# Reading a helix-capped site on a Methanosphaera STAS domain, one mutant at a time

At the centre of this site is an isoleucine in a loop, immediately ahead of a helix. It is a greasy side chain with acidic residues close by, so a binder must offer it oil while keeping its own charges in order. The target is the STAS domain-containing protein from Methanosphaera, and the binder is an antibody Fv made of a VH and a VL.

Target sequence: MVKELEVVNIIPRILSIGEIAKELFKEINKISDNEIILNFKGVEYMCVSFAQEYGHQKKLSKKKITETNISKENENLLNLSKNLYIY

Starting design, VH and VL: VH: EVQLLESGGDLIQPGGSLRLSCAASGVTISSSYMSWVRQAPGKGLEWVSIILLRGKTNYADSVKGRFTISRDNSKNTLYLQMHSLRAEDTAVYYCARLIYDKNKAVWGKGTTVTVSS VL: DIVMTQSPSFLSASVGDRVTITCRASQGIFDDLAWYQQKPGKAPKLLIQAASKLASGVPSRFSGSGSGTEFTLTISSLQPEDFATYYCQQVSLSTSTFGQGTKVEIK

This is the structural model for those sequences.
Amino acid sequence: MVKELEVVNIIPRILSIGEIAKELFKEINKISDNEIILNFKGVEYMCVSFAQEYGHQKKLSKKKITETNISKENENLLNLSKNLYIY
Amino acid sequence: EVQLLESGGDLIQPGGSLRLSCAASGVTISSSYMSWVRQAPGKGLEWVSIILLRGKTNYADSVKGRFTISRDNSKNTLYLQMHSLRAEDTAVYYCARLIYDKNKAVWGKGTTVTVSS
Amino acid sequence: DIVMTQSPSFLSASVGDRVTITCRASQGIFDDLAWYQQKPGKAPKLLIQAASKLASGVPSRFSGSGSGTEFTLTISSLQPEDFATYYCQQVSLSTSTFGQGTKVEIK
């Protein structure tokens, strides 16, 4: 029931618009597994709008999603954007 | 090295049809968000169409219903099929990668379409 | 469609000048904005993506800022090779639009 996905096999290495996060979750939602490990190895850049949309899509997802191999800078950005969607 | 090379531009009469090609090397077309962008003589850039990684397509209102973007993954080639051409479709047509990475031919050299009676 | 309005449409400047070009979106677009440089007879060249990320190989005298509806491209010290037309683009996977362009010429 756990599936690992390499993010760069689904979306580009440069995450420079928020709509890319919607495209990522469209692919995740096609998978029957309930637990997804997203492996961020090879992601070179993440913009604010991607991080915000990612956080939004993750909250809407019924799947358990865990991130691995994420840079400190991108992890910080995702954490800040997660807080923006609390309200 | 990433290269994009457009071809198929021609002089054609109004109402005609034409297919543009964009041959890619150093990048896999199916793993990129690919676009067509045009530029009329002496004018600015106008976005025309995009094909997404999974094959969904979107078009500018000015070409919707007349133009079709597609790709052939076995030839690593992007296409723009154009029908019902009008004088206002006269432009240089560029293929372009929408989202850029470090290995960067982001635009082709262009191919010229002239629609004139 | 989102309308992208650049200002000025035309500017005359000297080598060494600091040049600022603005781009305004008709509605919020977050940081989903790119800047391009185009010289006559050539394809456009990417300068900036995600409003502020400098593209590979672009000189550090170019910078971008802004989010939401107002964006700036700055050239800190204009060089002879920088005389060109500059475009902003609202970047989207659905519909995308360019500004009308800003031509930068030698004073």

Every structure here is a computed model, and every verdict on binding is a prediction drawn from a modelled interface, not a measurement. Numbering runs sequentially along each chain, so it will not match the usual antibody schemes.

The isoleucine is I17. In the starting model it was touched by VH I99 and by VL D32, V91 and L93. Around it lay the target's P12 to S16 loop, the acidic helix residues E19, E23 and E27, and a second patch formed by Y45, C47, V48 and S49. VH mostly covered P12 and the acidic helix, while VL covered I17, E19 and the second patch.

## 1. VH L52D and Y100P

This mutant carried two VH substitutions, L52D in CDR-H2 and Y100P in CDR-H3. L52 had made slight contact with target E23, and Y100 had grazed target I14. The mutant was expected to be a far weaker binder, so the starting design remained the best design so far. No reliable interface could be modelled for either new residue. Aspartate places a negative charge where leucine had neighboured the acidic E23, which probably did not help, but the pair cannot be separated.

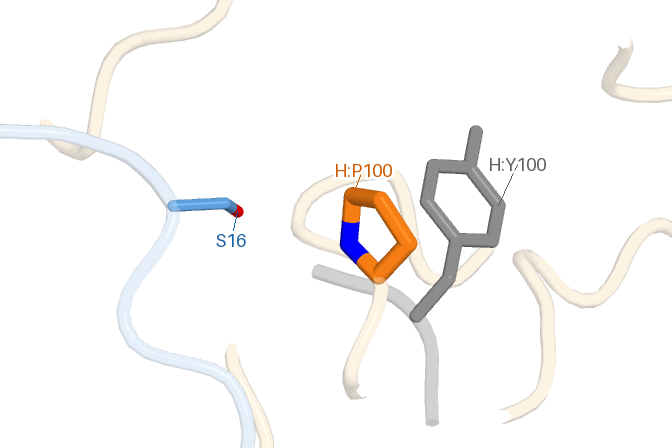
VH Y100P laid onto the earlier design's pose, with the old side chain in gray, the new one in orange and target residue S16 in blue. The close-ups each come from a single predicted structure, whose polar contacts are dashed; a bond that most other predictions lack is treated as absent in the text.

## 2. VH R54H and Y100M

Here R54H in CDR-H2 was paired with Y100M in CDR-H3. R54 had lain against target E27 and formed a salt bridge with it; Y100 again started from its light touch on I14. The prediction was a weaker binder, and the best design so far did not change. H54 hydrogen-bonded to target E23 instead, M100 only brushed P12 and I14, and VH I99 lost its contact with P12. Histidine is usually neutral or only partly charged, so the loss of arginine's full charge beside an acidic helix is a likely contributor.

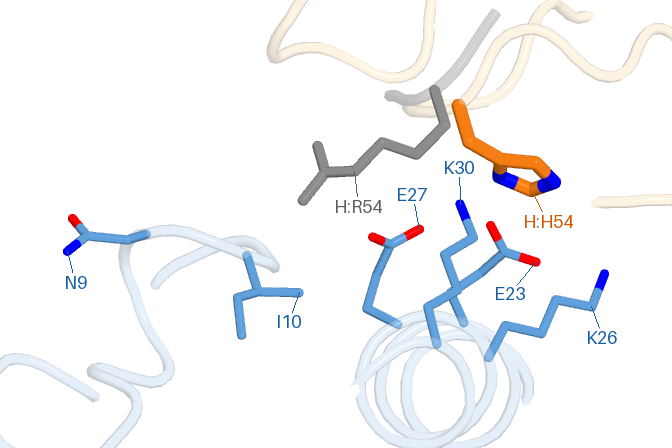
VH R54H, shown with target residues N9, I10, E23, K26, E27 and K30.

## 3. VL D32Y and S94D

Both substitutions were in VL: D32Y in CDR-L1 and S94D in CDR-L3. D32 had touched target I17, and its side chain had hydrogen-bonded to the backbone of G18 and to S49. S94 had sat at the edge of target E19. This mutant was expected to be a far weaker binder and was not carried forward. Neither new side chain could be placed with confidence. Tyrosine cannot supply aspartate's charged, hydrogen-bonding group, and D94 would bring a second negative charge near E19; either could have contributed.

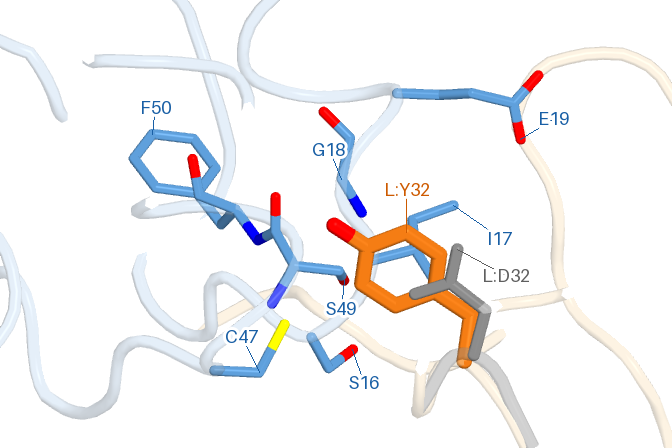
VL D32Y laid onto the earlier design's pose, with target residues S16, I17, G18, E19, C47, S49 and F50.

## 4. VH Y33V and VL V91I

One substitution fell in each chain: Y33V in CDR-H1 of VH and V91I in CDR-L3 of VL. Y33 had rested on target P12, and V91 on target I17. The computed result was a far weaker binder, leaving the best design so far in place. The model gave no trustworthy contacts for V33 or I91. Valine is much smaller than tyrosine and has no ring, so it probably covers P12 less well, though the change at V91 came with it and may share the blame.

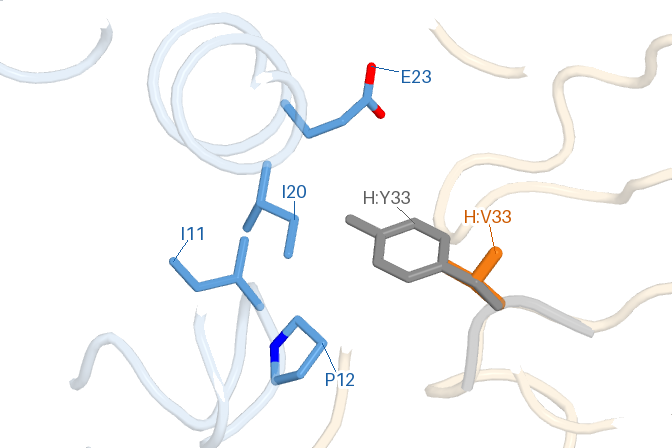
VH Y33V laid onto the earlier design's pose, with target residues I11, P12, I20 and E23.

## 5. VH Y33M, R54H and Y100F

Three VH substitutions came together: Y33M, R54H and Y100F. The residues they replaced had, in turn, covered target P12, paired with E27 and skimmed I14. This mutant was expected to be a weaker binder, and it was set aside. M33 still reached P12 and H54 still lay against E27, but without a salt bridge; F100 made only marginal contact with P12 and I14. VH I99 lost P12, and VL Q49 lost its contacts with S16. The missing charge pair is one plausible cause among several.

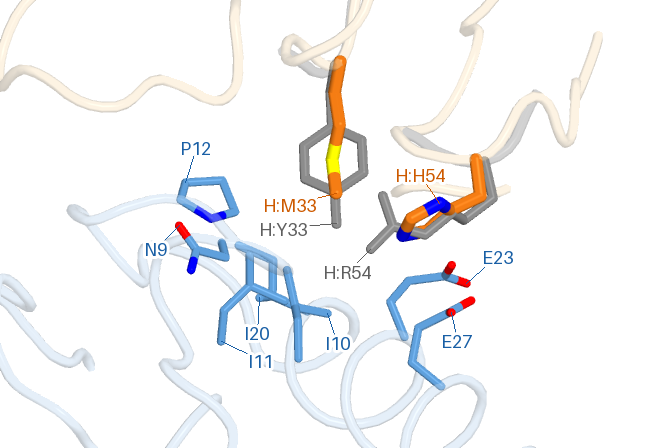
VH R54H and Y33M, with target residues N9, I10, I11, P12, I20, E23 and E27.

## 6. VH R54W

This mutant had a single substitution, R54W in CDR-H2, replacing the arginine that bridged to target E27. It was predicted to be a weaker binder, so the best design so far was still the starting one. The tryptophan was not idle, since it lay against target I10 and E27. More surface contact apparently did not make up for the lost positive charge next to a glutamate.

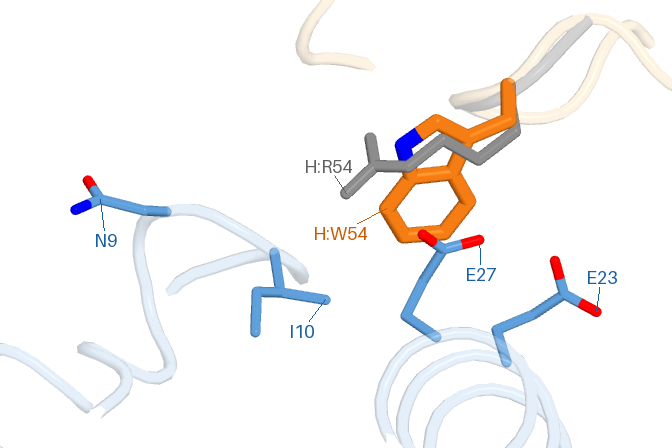
VH R54W, with target residues N9, I10, E23 and E27.

## 7. VH L53Y and VL V91T

L53Y changed CDR-H2 of VH, and V91T changed CDR-L3 of VL. L53 had made only light contact with target I10 and I11, while V91 sat on I17. The mutant was expected to be a far weaker binder and was dropped. Neither Y53 nor T91 had a dependable modelled position. Threonine is close to valine in size but more polar, a likely handicap against an isoleucine; the larger Y53 may have mattered too.

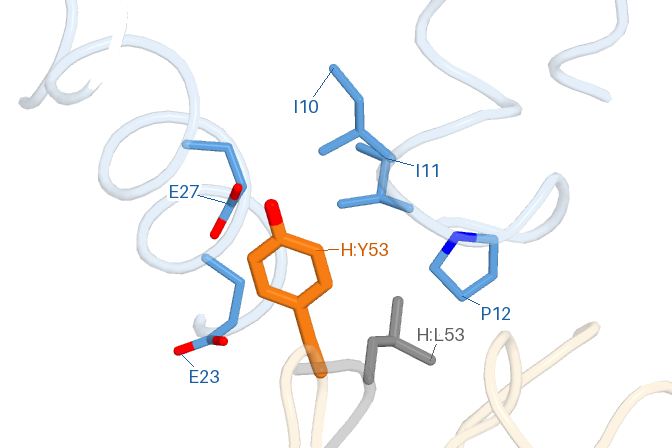
VH L53Y laid onto the earlier design's pose, with target residues I10, I11, P12, E23 and E27.

## 8. VH L52Y, VL D32I and VL K53D

This mutant combined L52Y in CDR-H2 of VH with D32I in CDR-L1 and K53D in CDR-L2 of VL. L52 had lightly met target E23, D32 had held I17, G18 and S49, and K53 had lain against Y45. The model called it a far weaker binder, and nothing was carried forward. None of the three new residues had a reliable placement. Isoleucine could suit I17 but cannot replace D32's hydrogen bonds to G18 and S49, a probable part of the loss.

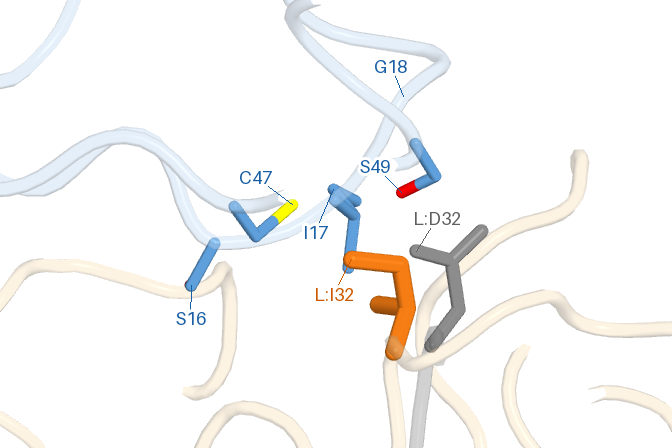
VL D32I laid onto the earlier design's pose, with target residues S16, I17, G18, C47 and S49.

## 9. VH K102G

A lone substitution, K102G, replaced a CDR-H3 lysine that had made only passing contact with target E44. The mutant was expected to be a stronger binder, and it became the best design so far. G102 had no steady contact with the target. Because lysine and glutamate carry opposite charges, losing that proximity would not by itself predict a gain; the contacts do not explain this one.

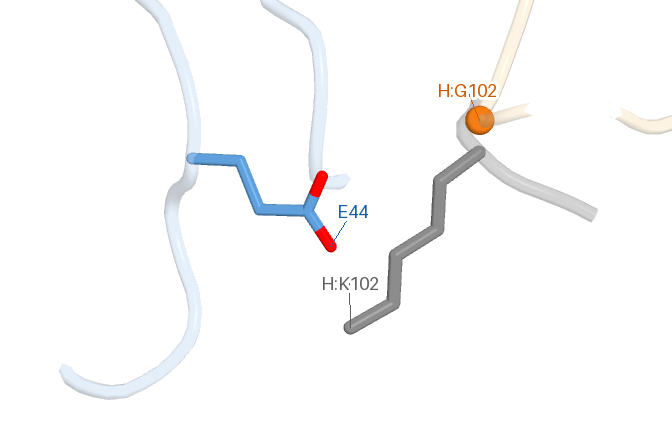
VH K102G, with target residue E44.

## 10. VH Y33H

Now built on the design with G102, this mutant carried only Y33H in CDR-H1. Y33 was still seated on target P12. The outcome was a far weaker binder by prediction, and the G102 design stayed in front. H33 hydrogen-bonded to target E23, and VH Y100 gained contact with I14, but VH I99 lost P12, I17 and I20. Histidine keeps a ring yet is smaller and more polar than tyrosine, which probably suits this greasy patch less well.

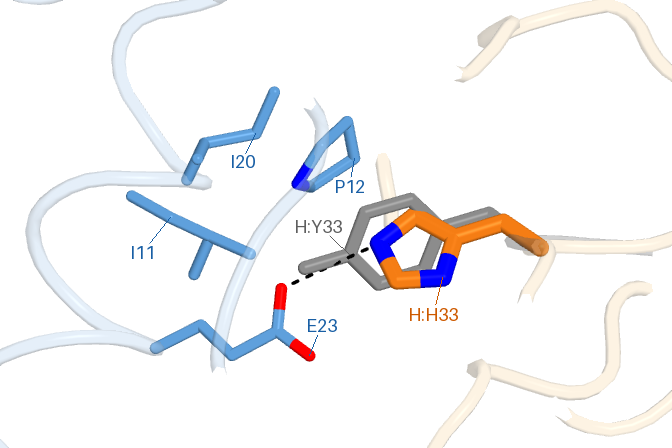
VH Y33H, with target residues I11, P12, I20 and E23.

## 11. VL F30L and T95S

Two VL substitutions were made, F30L in CDR-L1 and T95S in CDR-L3. In the G102 design, F30 touched target S49, I86 and Y87, whereas T95 had no steady contact. The pair was expected to give a stronger binder, and both substitutions were carried forward. L30 lay on S49 and Q52, S95 still touched nothing consistently, VH R54 gained a hydrogen bond to the backbone of I10, and VL S94 gained one to E19. VL D31 lost its bond to S49. These new polar contacts may have helped, but the two substitutions were never separated.

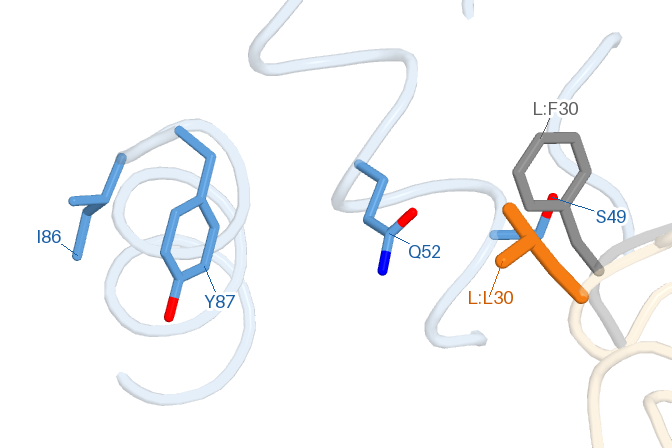
VL F30L, with target residues S49, Q52, I86 and Y87.

## 12. VH L52F and D101E

L52F in CDR-H2 joined D101E in CDR-H3. L52 had a faint contact with target E23; D101 lay against R13, and its side chain hydrogen-bonded to that residue's backbone. The mutant was expected to be a weaker binder, so the L30 and S95 design remained the best so far. F52 now lay against E23, while E101 kept the backbone bond and shifted its packing to P12. VL Q49 even gained a hydrogen bond to S16. The listed contacts do not account for the loss, although a phenyl ring against a charged glutamate is not an obvious match.

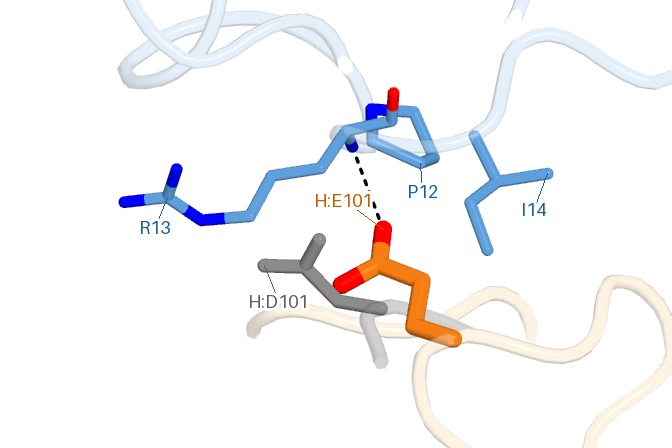
VH D101E, with target residues P12, R13 and I14.

## 13. VH L53I and VL V91I

This mutant paired VH L53I with VL V91I. L53 had lightly met target I10, I11 and P12, and V91 had its usual place on I17. It was expected to be a weaker binder and was not kept. I53 settled on I11 and P12, and I91 still covered I17. VH R54 gained a salt bridge with E23 but lost its bond to the I10 backbone, while VL L30 lost Q52 and D31 lost V48. Those VL losses may outweigh the gains, but neither substitution can be singled out.

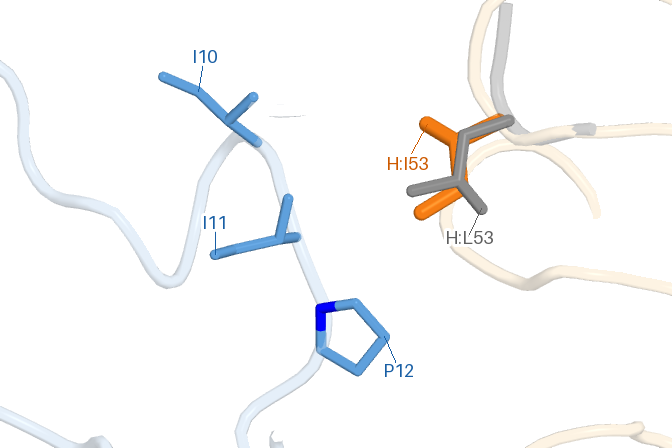
VH L53I, with target residues I10, I11 and P12.

## 14. VH Y33F and VL K53F

Y33F in CDR-H1 of VH was combined with K53F in CDR-L2 of VL. Y33 had covered target P12, and K53 had lain along I14 and Y45. This mutant was expected to bind about equally well, so the best design so far was left unchanged. F33 contacted P12 and E23, and F53 kept I14 and Y45. VH R54 lost its bond to the I10 backbone and came near the like-charged K30. Phenylalanine keeps tyrosine's ring without its hydroxyl, suggesting that the hydroxyl matters little here, unless F53 masked a cost.

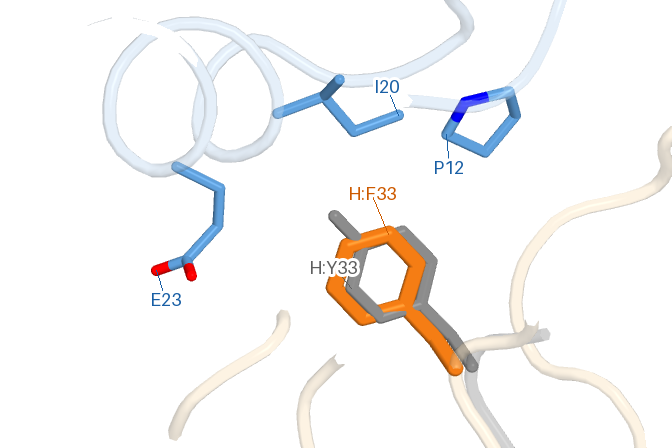
VH Y33F, with target residues P12, I20 and E23.

## 15. VH D101Y, VL D31T and VL A50P

Three substitutions were combined: D101Y in CDR-H3 of VH, D31T in CDR-L1 of VL and A50P in CDR-L2 of VL. D101 had bonded to the R13 backbone. D31 had touched target C47 and V48 and hydrogen-bonded to the backbone of V48 and S49, while A50 had met S16 and Y45. The prediction was a far weaker binder, and all three were left behind. The whole pose shifted: Y101 moved onto Y45, T31 merely grazed S49, and P50 had no steady contact. Losing two aspartates that bonded to target backbone is a likely part of the cause, with A50P's share unknown.

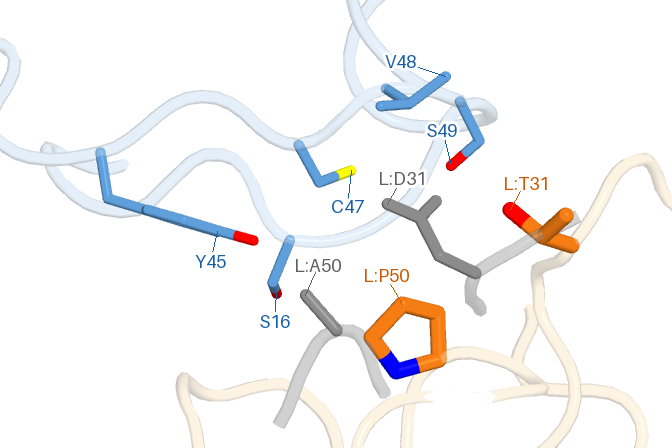
VL D31T and A50P, with target residues S16, Y45, C47, V48 and S49.

## 16. VH L53V, VL K53F and VL S94T

The set was L53V in CDR-H2 of VH, with K53F in CDR-L2 and S94T in CDR-L3 of VL. L53 had only light contacts with target I10, I11 and P12; K53 lay on I14 and Y45; S94 hydrogen-bonded to E19. The mutant was expected to be a stronger binder, and all three substitutions were carried forward. V53 had no steady contact, F53 held I14 and Y45, and T94 kept the bond to E19. VH R54 exchanged its salt bridge with E27 for one with E23, though it also came near K26. An aromatic ring beside Y45 is a plausible benefit, but no single substitution can be credited.

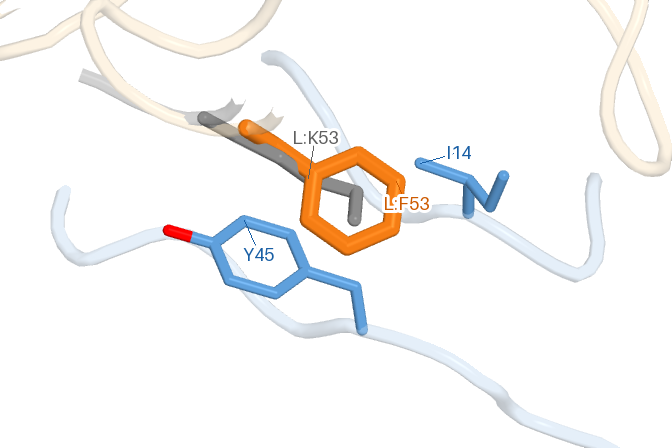
VL K53F, with target residues I14 and Y45.

## The final design

The last mutant was the overall best, and was expected to be a far stronger binder than the starting design. It carries K102G and L53V in VH, and F30L, K53F, T95S and S94T in VL.

Final design, VH and VL: VH: EVQLLESGGDLIQPGGSLRLSCAASGVTISSSYMSWVRQAPGKGLEWVSIILVRGKTNYADSVKGRFTISRDNSKNTLYLQMHSLRAEDTAVYYCARLIYDGNKAVWGKGTTVTVSS VL: DIVMTQSPSFLSASVGDRVTITCRASQGILDDLAWYQQKPGKAPKLLIQAASFLASGVPSRFSGSGSGTEFTLTISSLQPEDFATYYCQQVSLTSSTFGQGTKVEIK

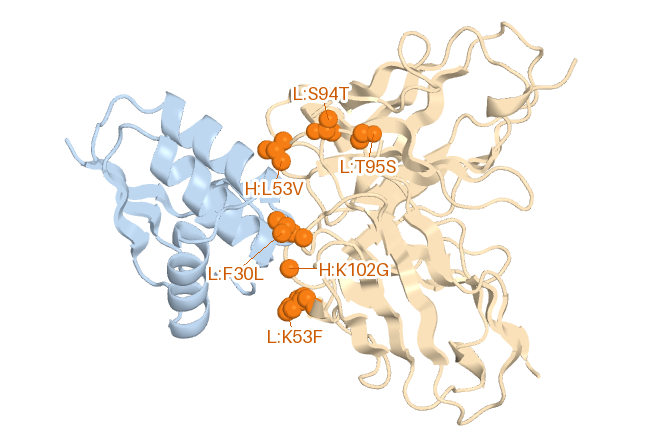
The whole final complex, with the target in pale blue, the binder in pale orange and the side chains that differ from the start as orange spheres.

## What this target wants from a binder

The predictions favor a greasy core ringed by well-placed charges. For I17, they favor keeping VL V91, a small hydrophobic residue: isoleucine and threonine there appeared only in weaker mutants, always with other changes. For P12, they favor a large aromatic at VH 33. Histidine alone was costly, valine and methionine came in losing combinations, and phenylalanine was tolerated alongside K53F.

Beside the acidic helix, VH 54 should stay arginine, able to pair with E27 or E23. Tryptophan failed alone in the predictions, and histidine failed in combinations. At the second patch, the predictions favor the aspartates at VL 31 and 32, whose side chains bond to target backbone, and an aromatic at VL 53 facing I14 and Y45. VL 94 should be a small hydroxyl residue that can bond to E19; aspartate there is best avoided. VH D101, bonded to the R13 backbone, also looks worth keeping, though its replacements were never tested alone.

Finally, contact is not the whole account. Glycine at VH 102 was favored on its own without touching the target, and at VH 53 valine appeared in a stronger mutant while isoleucine and tyrosine appeared in weaker ones. The modelled contacts leave both results unexplained, so they are better treated as leads than as rules.